Design review of a minibinder against a Helotiales histone-lysine N-methyltransferase

The target is a histone-lysine N-methyltransferase from the fungal order Helotiales, possibly just one domain of the protein. Its site combines an exposed strand with a neighbouring helical surface that carries several acidic side chains. All structures here are modelled, and every statement about binding comes from a predicted score for the interface, with nothing measured.

Target sequence: MSATAEGTCQTCHKPGNKLKCTNCSATYYCDTACQKSDWPLHKTRCKFLQNHPSGATSTTNGSADPQPQTIPCVIITASPTSYAKTFLPSTHPIFNTRALPITTKIGYPLVMARMAEHLPRGPATDNQHATWLNIDPGSGFAPEHWQGGIGDVVVASADGTPLYLDTLGAITDYVSSILDEFGEGKGAPRHMYSRAALDTEYLEA

Starting binder, 80 residues: SAAARLVERLLAERGERVRVRILVVYPVTEDVSVYVARDISSGEPRYYAVLYDAAEPSSFDYNLFYSRRKAGRHARRLAR

Co-folded model of the target and the binder:
């Protein structure tokens, strides 16, 4: 096993890198150019990661039970799209927000929160997977504020059970296939609004 | 993007001269990632799932698919 920590570059996603943000200790880069280019998005994410229970441990608190209630969740990065593991306490406010309507319709309710507010629209802040997960089941369109200027988001299972990267990938791919079925005056593809199809064709496959 | 250029270089080493857009990256370990990429140079629905190990770059593997769903499924199996 490696004696030194290595990670996937947040910018280019090349693995095996040792350069990391010293503030959050969770973000790796292949070089300083990649680190510098990531800073506008990372600045906010860095604060979020520092507040994450598993990443924000107080070393002076060695006797307390550290994290019995942390829940695996997923960050979707904006550019390029990548999934990153994160953890939230079960008491995190995200778990009291309304589940995304399309995910409720397909039987796997998810909740989502932005990691930054009021970002300008553009390729660096667009987040297609976040947009897809926010579509209206009746129309197939996301609200305007989910169509751009999004940045990174955190996604969790609405019921507080763990959400893993491959599970989110499967759900997102299924929602993408639902979008393919809209159009030609047919309306919403209601036959796809069930957990069974998601399970058999995406989650269990 | 830099991820797209990496995938393009890896594929070129195996005779695949394509331009790609990265659809998603699954980090598996510190050294290992899985990329899902769409060929944007041909106009055909060609998708690549690429397994890359920075500790052994020459050992990377890839598969070509003609649907996004199949490429995504394969990538998720690799990332487990």
């Amino acid at each position: 096993m490696s004696a030194t920590a290595e990670g996937t570059c947040q910018t280019c996603h090349k693995p095996g890198n040792k350069l990391k943000c010293t503030n959050c200790s969770a973000t790796y880069y292949c070089d300083t150019a990649c680190q510098k280019s990531d800073w506008p998005l990372h600045k906010t994410r860095c604060k979020f990661l520092q507040n994450h229970p598993s990443g924000a441990t107080s070393t002076t608190n060695g006797s307390a039970d550290p994290q019995p209630q942390t829940i695996p969740c997923v960050i979707i990065t904006a550019s390029p799209t990548s999934y990153a593991k994160t953890f939230l306490p079960s008491t995190h406010p995200i778990f009291n927000t309304r589940a995304l309507p399309i995910t409720t319709k397909i039987g796997y309710p998810l909740v989502m929160a932005r990691m930054a507010e009021h970002l300008p629209r553009g390729p660096a802040t667009d987040n297609q997977h976040a947009t897809w997960l926010n579509i209206d089941p009746g129309s197939g369109f996301a609200p305007e504020h989910w169509q751009g200027g999004i940045g990174d988001v955190v996604v969790a299972s609405a019921d507080g059970t763990p959400l893993y990267l491959d599970t989110l990938g499967a759900i997102t791919d299924y929602v993408s296939s639902i979008l393919d079925e809209f159009g030609e005056g047919k309306g919403a593809p209601r036959h796809m609004y069930s957990r069974a199809a998601l399970d058999t064709e995406y989650l269990e496959a | 993007s830099a991820a797209a250029r990496l995938v393009e270089r890896l594929l070129a080493e195996r005779g695949e001269r394509v331009r790609v857009r990265i659809l998603v990256v699954y980090p598996v370990t510190e050294d290992v990632s899985v990329y899902v990429a769409r060929d944007i140079s041909s106009g055909e629905p060609r998708y690549y799932a690429v397994l890359y190990d920075a500790a052994e770059p020459s050992s990377f593997d890839y598969n070509l698919f003609y649907s996004r769903r199949k490429a995504g499924r394969h990538a998720r199996r690799l990332a487990r």

In the starting model, the binder's first strand, from V24 to P27, runs alongside target T81 to Y83, with side chains reaching target H129 and L165. The binder's second helix and tail face the helical surface, where binder R68 and R76 form salt bridges with target D173, and binder R80 forms one with target D166. Each variant is made from the baseline, meaning the best design so far, and compared with it. All changes are in the binder.

The first variant, V24M, is predicted to bind far worse. Binder V24 sits on the first strand and rests against target T81, Y83 and H129, whereas with methionine the model cannot place the binder with confidence. Both residues are hydrophobic, so shape is the likelier issue: a long, flexible, unbranched chain may fit this spot poorly. The baseline keeps valine.

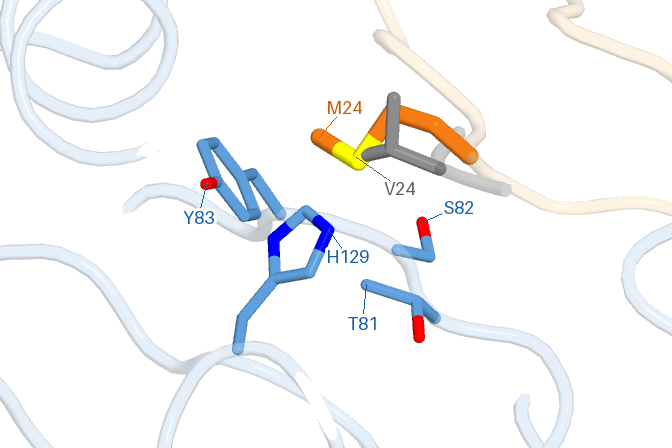
V24M beside target T81, S82, Y83 and H129, with the old side chain in gray, the new one in orange and target residues in blue. These views use one predicted model apiece and draw its polar contacts as dashes; the text goes by what most predictions agree on, which may be fewer bonds.

With E30S and R73W together, the modelled interaction gets much weaker. E30, in the loop after the first strand, has no lasting contact with the target, while serine there meets target E6 and forms a backbone hydrogen bond with target G16. On the second helix, tryptophan lies against target A205 just as R73 does. These contacts do not explain the drop. Replacing a flexible cation with a bulky ring near an acidic surface could be costly, but the two changes cannot be separated, and neither is kept.

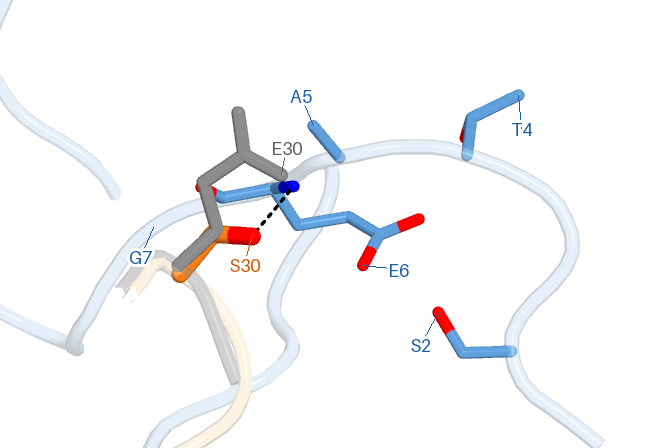
E30S, shown with target S2, T4, A5, E6 and G7.

E30D alone ranks about level with the baseline. The loop residue stays acidic, becomes one carbon shorter and engages the target in neither form. The binder settles a little differently and its R69 picks up a salt bridge with target E201, with no net benefit. Glutamate stays.

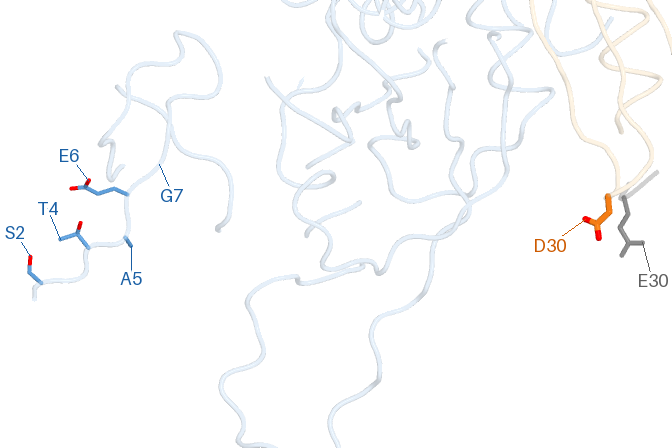
E30D, shown with target S2, T4, A5, E6 and G7.

G72N is expected to help. Glycine at this point on the second helix only grazes target D173, whereas asparagine lies against it and forms a hydrogen bond. An amide is a natural donor for a carboxylate, and the gain plausibly comes from putting one where there was no side chain. Binder P27 loses its contact with target L165, but the balance is favorable and N72 enters the baseline.

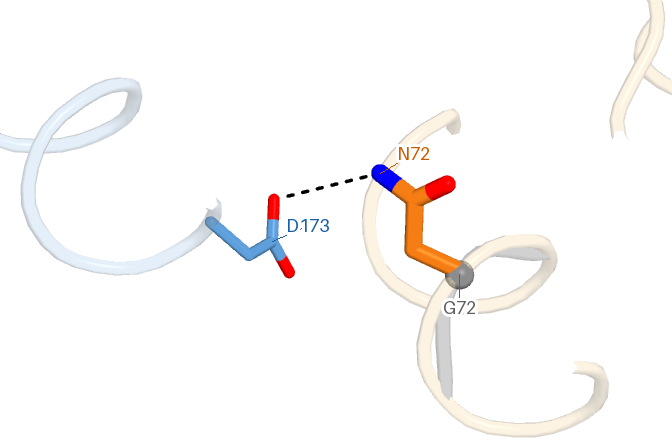
G72N and target D173, with the old binder laid onto the new pose.

H74E is inferior by the score. Neither residue at this second-helix position holds a contact with the target, and the variant even gains a distant backbone hydrogen bond between binder A3 and target C12. The contacts offer no explanation, though extra negative charge on a helix facing acidic residues is one possibility. H74 is retained.

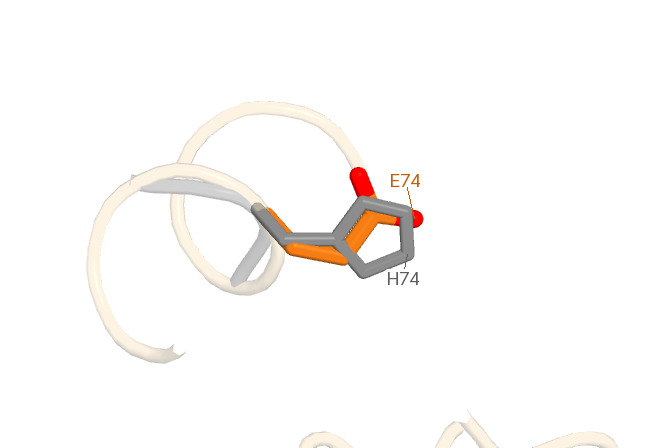
H74E, with the old binder laid onto the new pose and no target residue near enough to draw.

R77Q is expected to hurt. Arginine and glutamine alike only brush target A205 from the end of the second helix, so no specific interaction disappears. The lost positive charge may have supplied a longer-range attraction to the acidic surface, but that is an inference. The baseline keeps R77.

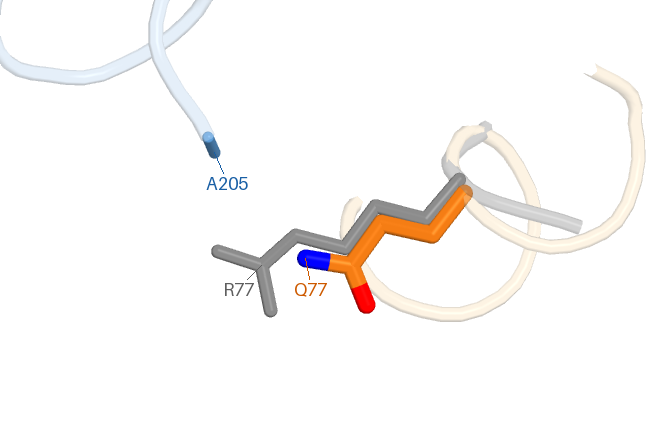
R77Q and target A205, with the old binder laid onto the new pose.

The pair V25F and R80M ranks far lower. Binder V25 is central to the strand pairing, with backbone hydrogen bonds to target T81 and Y83, another hydrogen bond to S82, and its side chain against S82. Binder R80, at the tail, forms a salt bridge with target D166 and hydrogen bonds to the backbone of target L203 and A205. The variant yields no reliable placement. Phenylalanine could crowd the paired strands, and methionine cannot reproduce arginine's polar bonds, so either may contribute. Both are dropped.

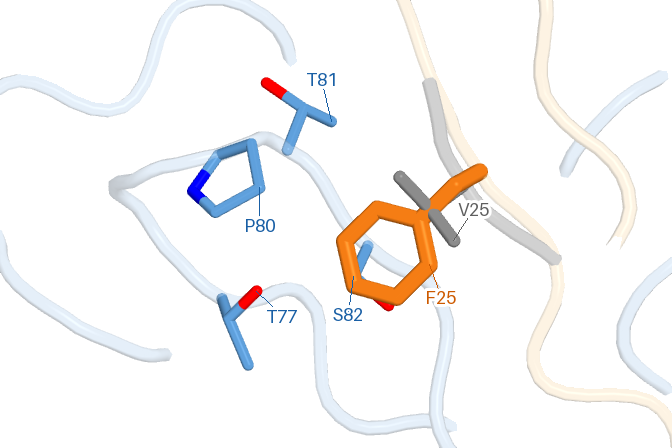
V25F near target T77, P80, T81 and S82, with the variant laid onto the earlier design's pose.

V28Q makes the modelled interaction much weaker. This loop residue, just past the first strand, has no persistent target contact as valine or glutamine. Elsewhere, binder R80 loses its hydrogen bond to the backbone of target A205, which seems too little to explain so large a fall. Valine may help shape the end of the strand in a way that a longer, polar residue does not. It stays in place.

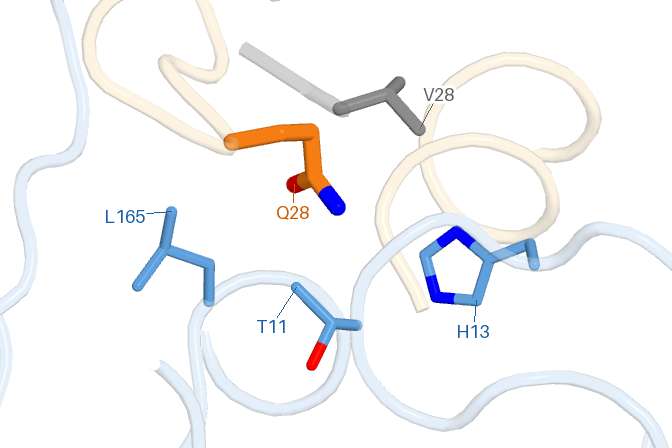
V28Q, shown with target T11, H13 and L165.

A variant with V24L and S59A is predicted to bind better. Leucine meets the same target residues as valine, T81, Y83 and H129, while loop position 59 stays clear of the target before and after. Leucine is one carbon larger and still branched, so it may fill the space more fully without methionine's flexibility. Its location makes it the likelier cause, although an indirect effect of A59 cannot be excluded. Both join the baseline.

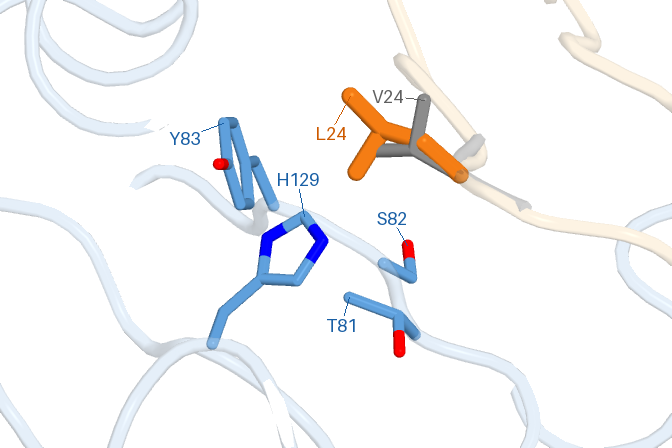
V24L among target T81, S82, Y83 and H129, with the old binder laid onto the new pose.

L24A is far inferior by the score. Cutting the side chain back to a methyl group removes most of the surface that lies against target T81, Y83 and H129, and the model no longer settles on a trustworthy complex. Together with the methionine result, this suggests that the position needs both enough bulk and a suitable shape. Leucine remains.

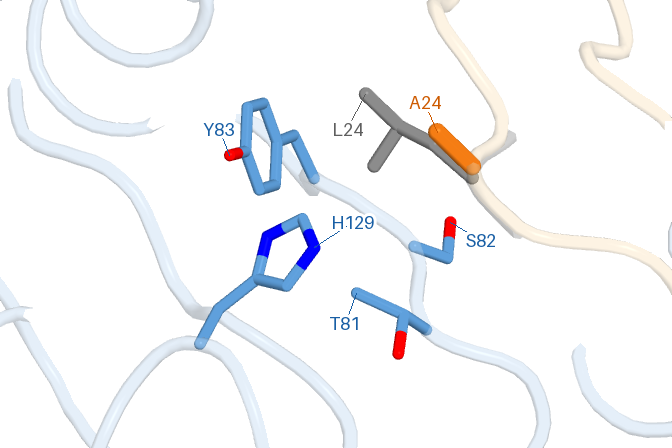
L24A among target T81, S82, Y83 and H129, with the variant laid onto the earlier design's pose.

P27H ranks higher. In the baseline, proline at the end of the first strand leans on target T8 and Y83. Histidine instead forms a backbone hydrogen bond with target Y83 and lies against A84. Proline has no backbone NH to donate, so replacing it probably lets the strand pairing extend. The binder repositions, giving up the V25 hydrogen bond to target S82, along with a hydrogen bond to target S176 and a salt bridge with target D180 that R68 makes in the baseline. H27 is carried forward despite these losses.

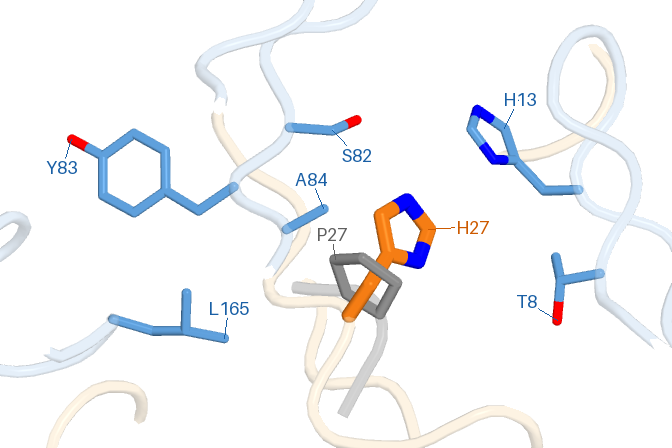
P27H, shown with target T8, H13, S82, Y83, A84 and L165.

R69D leaves the predicted binding essentially unchanged. On the second helix, R69 hydrogen bonds to target Y202, and aspartate loses touch with the target. Meanwhile binder R73 gains a hydrogen bond to the backbone of target E201, which may compensate. Even a charge reversal is tolerated here, but with no gain the baseline keeps arginine.

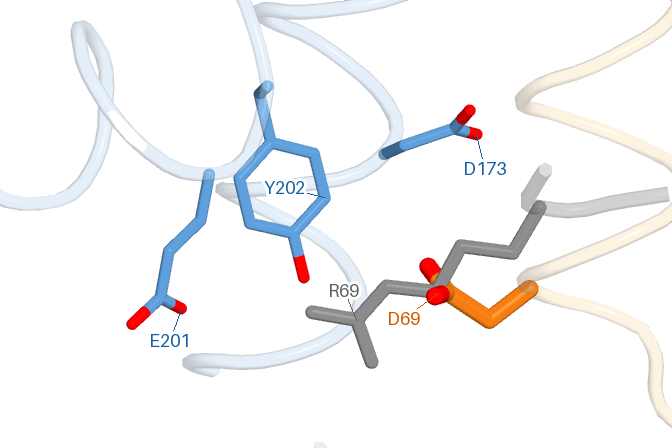
R69D near target D173, E201 and Y202.

Combining A3G with L24I is expected to hurt. A3, in the first helix, makes only glancing contact with target P80, and glycine makes none. Isoleucine at 24 still meets target T81 and Y83 but no longer reaches H129. It has leucine's volume but branches nearer the backbone, which fits the idea that shape matters here. Glycine may also loosen the helix, so the cause is not isolated. Neither change is kept.

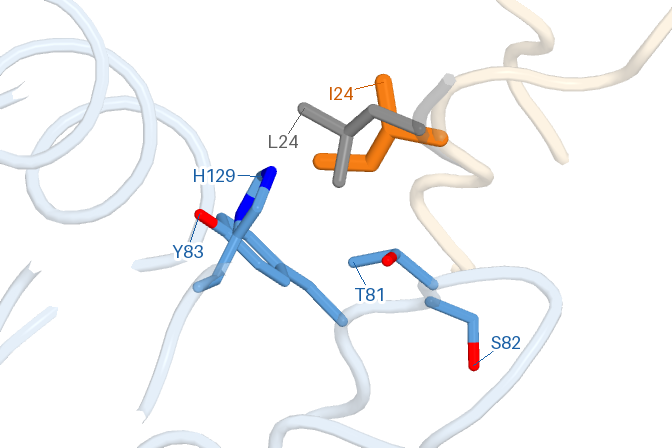
L24I among target T81, S82, Y83 and H129.

V25M with R76K is predicted to bind much worse. Methionine preserves the backbone bonds to target T81 and Y83 and the contact with S82. On the second helix, R76 lies across target D166, G169 and A170 and forms a salt bridge with D173. Lysine loses G169 and the salt bridge, bonding instead to the backbone of target Y202 and A205. Binder I22 also leaves target P80, and binder R80 loses its bond to A205. The contacts suggest that lysine cannot replace arginine's longer reach and broad charged head, though methionine may share the blame. The baseline stands.

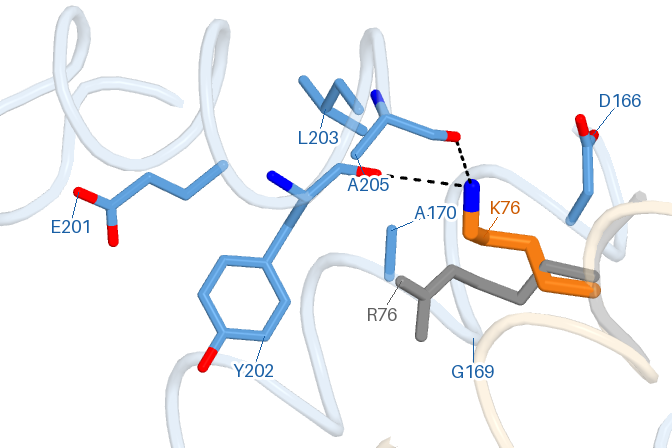
R76K, shown with target D166, G169, A170, E201, Y202, L203 and A205.

Y35H and R69E together make little difference to the score. Position 35, on the second strand, is out of contact with the target in both forms. Glutamate at 69 gives up the hydrogen bond to target Y202, and the binder sits somewhat differently. As with aspartate, that bond appears dispensable. The pair is not adopted.

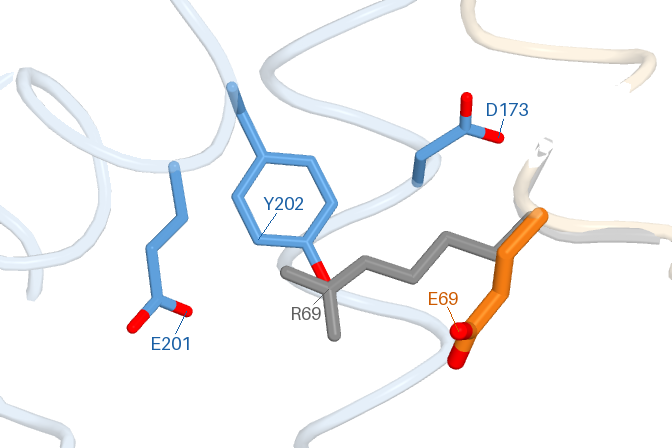
R69E near target D173, E201 and Y202.

With E30Q and R80N, the modelled interaction holds about steady. Loop position 30 again stays off the target. Asparagine at the tail still lies against target D166 but lacks arginine's salt bridge to it and the hydrogen bond to the backbone of A205. Those bonds seem to matter less than their appearance suggests, unless removing the negative charge at 30 offsets their loss. E30 and R80 remain.

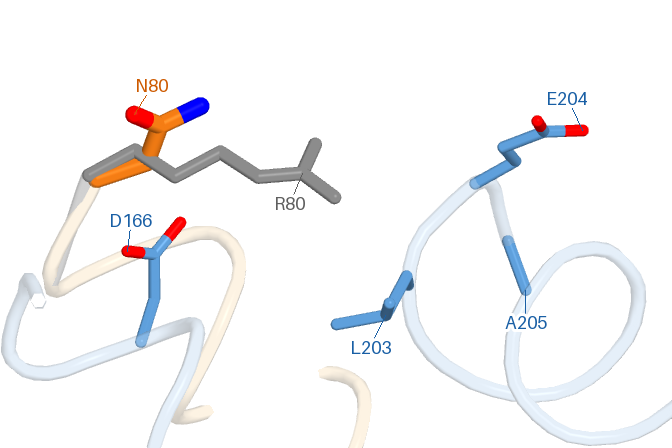
R80N, shown with target D166, L203, E204 and A205.

H27L with R69M ranks about the same as the baseline. Leucine keeps the backbone hydrogen bond to target Y83 and touches S82 as well as A84. Methionine rests against target Y202 in place of hydrogen bonding to it, and the binder's placement moves. That so different a side chain is tolerated at 27 supports the view that the earlier gain comes from the freed backbone NH. Neither change is carried forward.

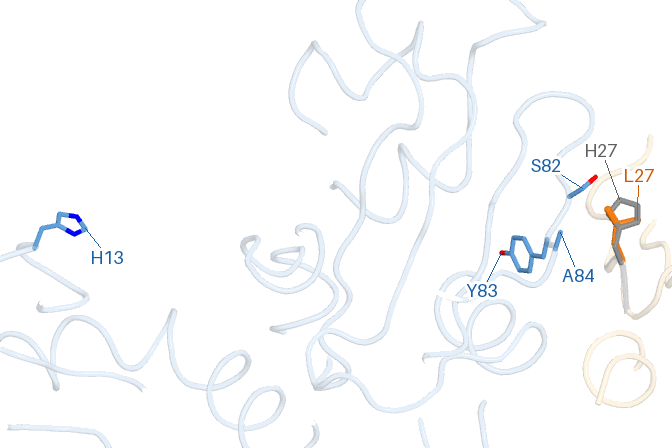
H27L, shown with target H13, S82, Y83 and A84.

The best design overall carries V24L, P27H, S59A and G72N. It ranks far higher than the starting binder, and its interface is predicted with confidence.

Final sequence: SAAARLVERLLAERGERVRVRILLVYHVTEDVSVYVARDISSGEPRYYAVLYDAAEPSAFDYNLFYSRRKANRHARRLAR

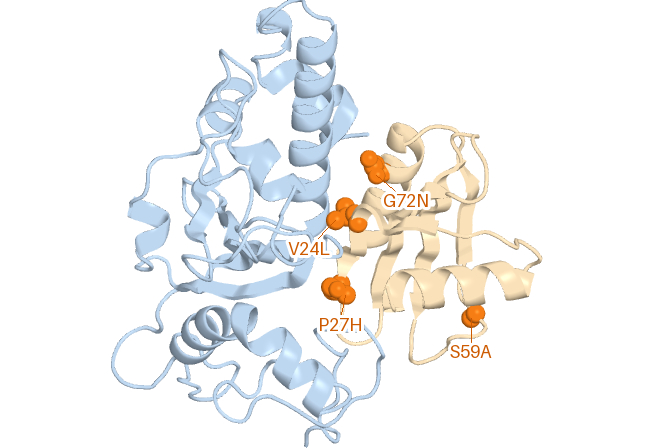
The final complex, with the target in pale blue, the binder in pale orange and the side chains that differ from the start as orange spheres.

Against this target, the predictions favor a binder strand that pairs with target T81 to Y83, with binder I22 against target P80, Y26 against Y83 and L165, and the V28 backbone bonding to K85. Position 24 appears to need a branched hydrophobic side chain that reaches target H129, and leucine features in the best design. Position 27 needs a free backbone NH, which histidine and leucine both supply. Valine is the safest choice at 25, where larger residues appear only in poorly ranked pairs, and at 28.

On the helical surface, the predictions favor hydrogen bond donors and positive charge directed at target D173, supplied by binder N72 and R76, with H74 and R77 retained and R73 best left alone. Position 69 is permissive, and 30 and 80 tolerate some polar replacements. The changes to avoid are methionine or alanine at 24, a return to proline at 27, glutamine at 28 or 77 and glutamate at 74. Isoleucine at 24, tryptophan at 73 and lysine at 76 are also suspect, though each is seen only alongside another change.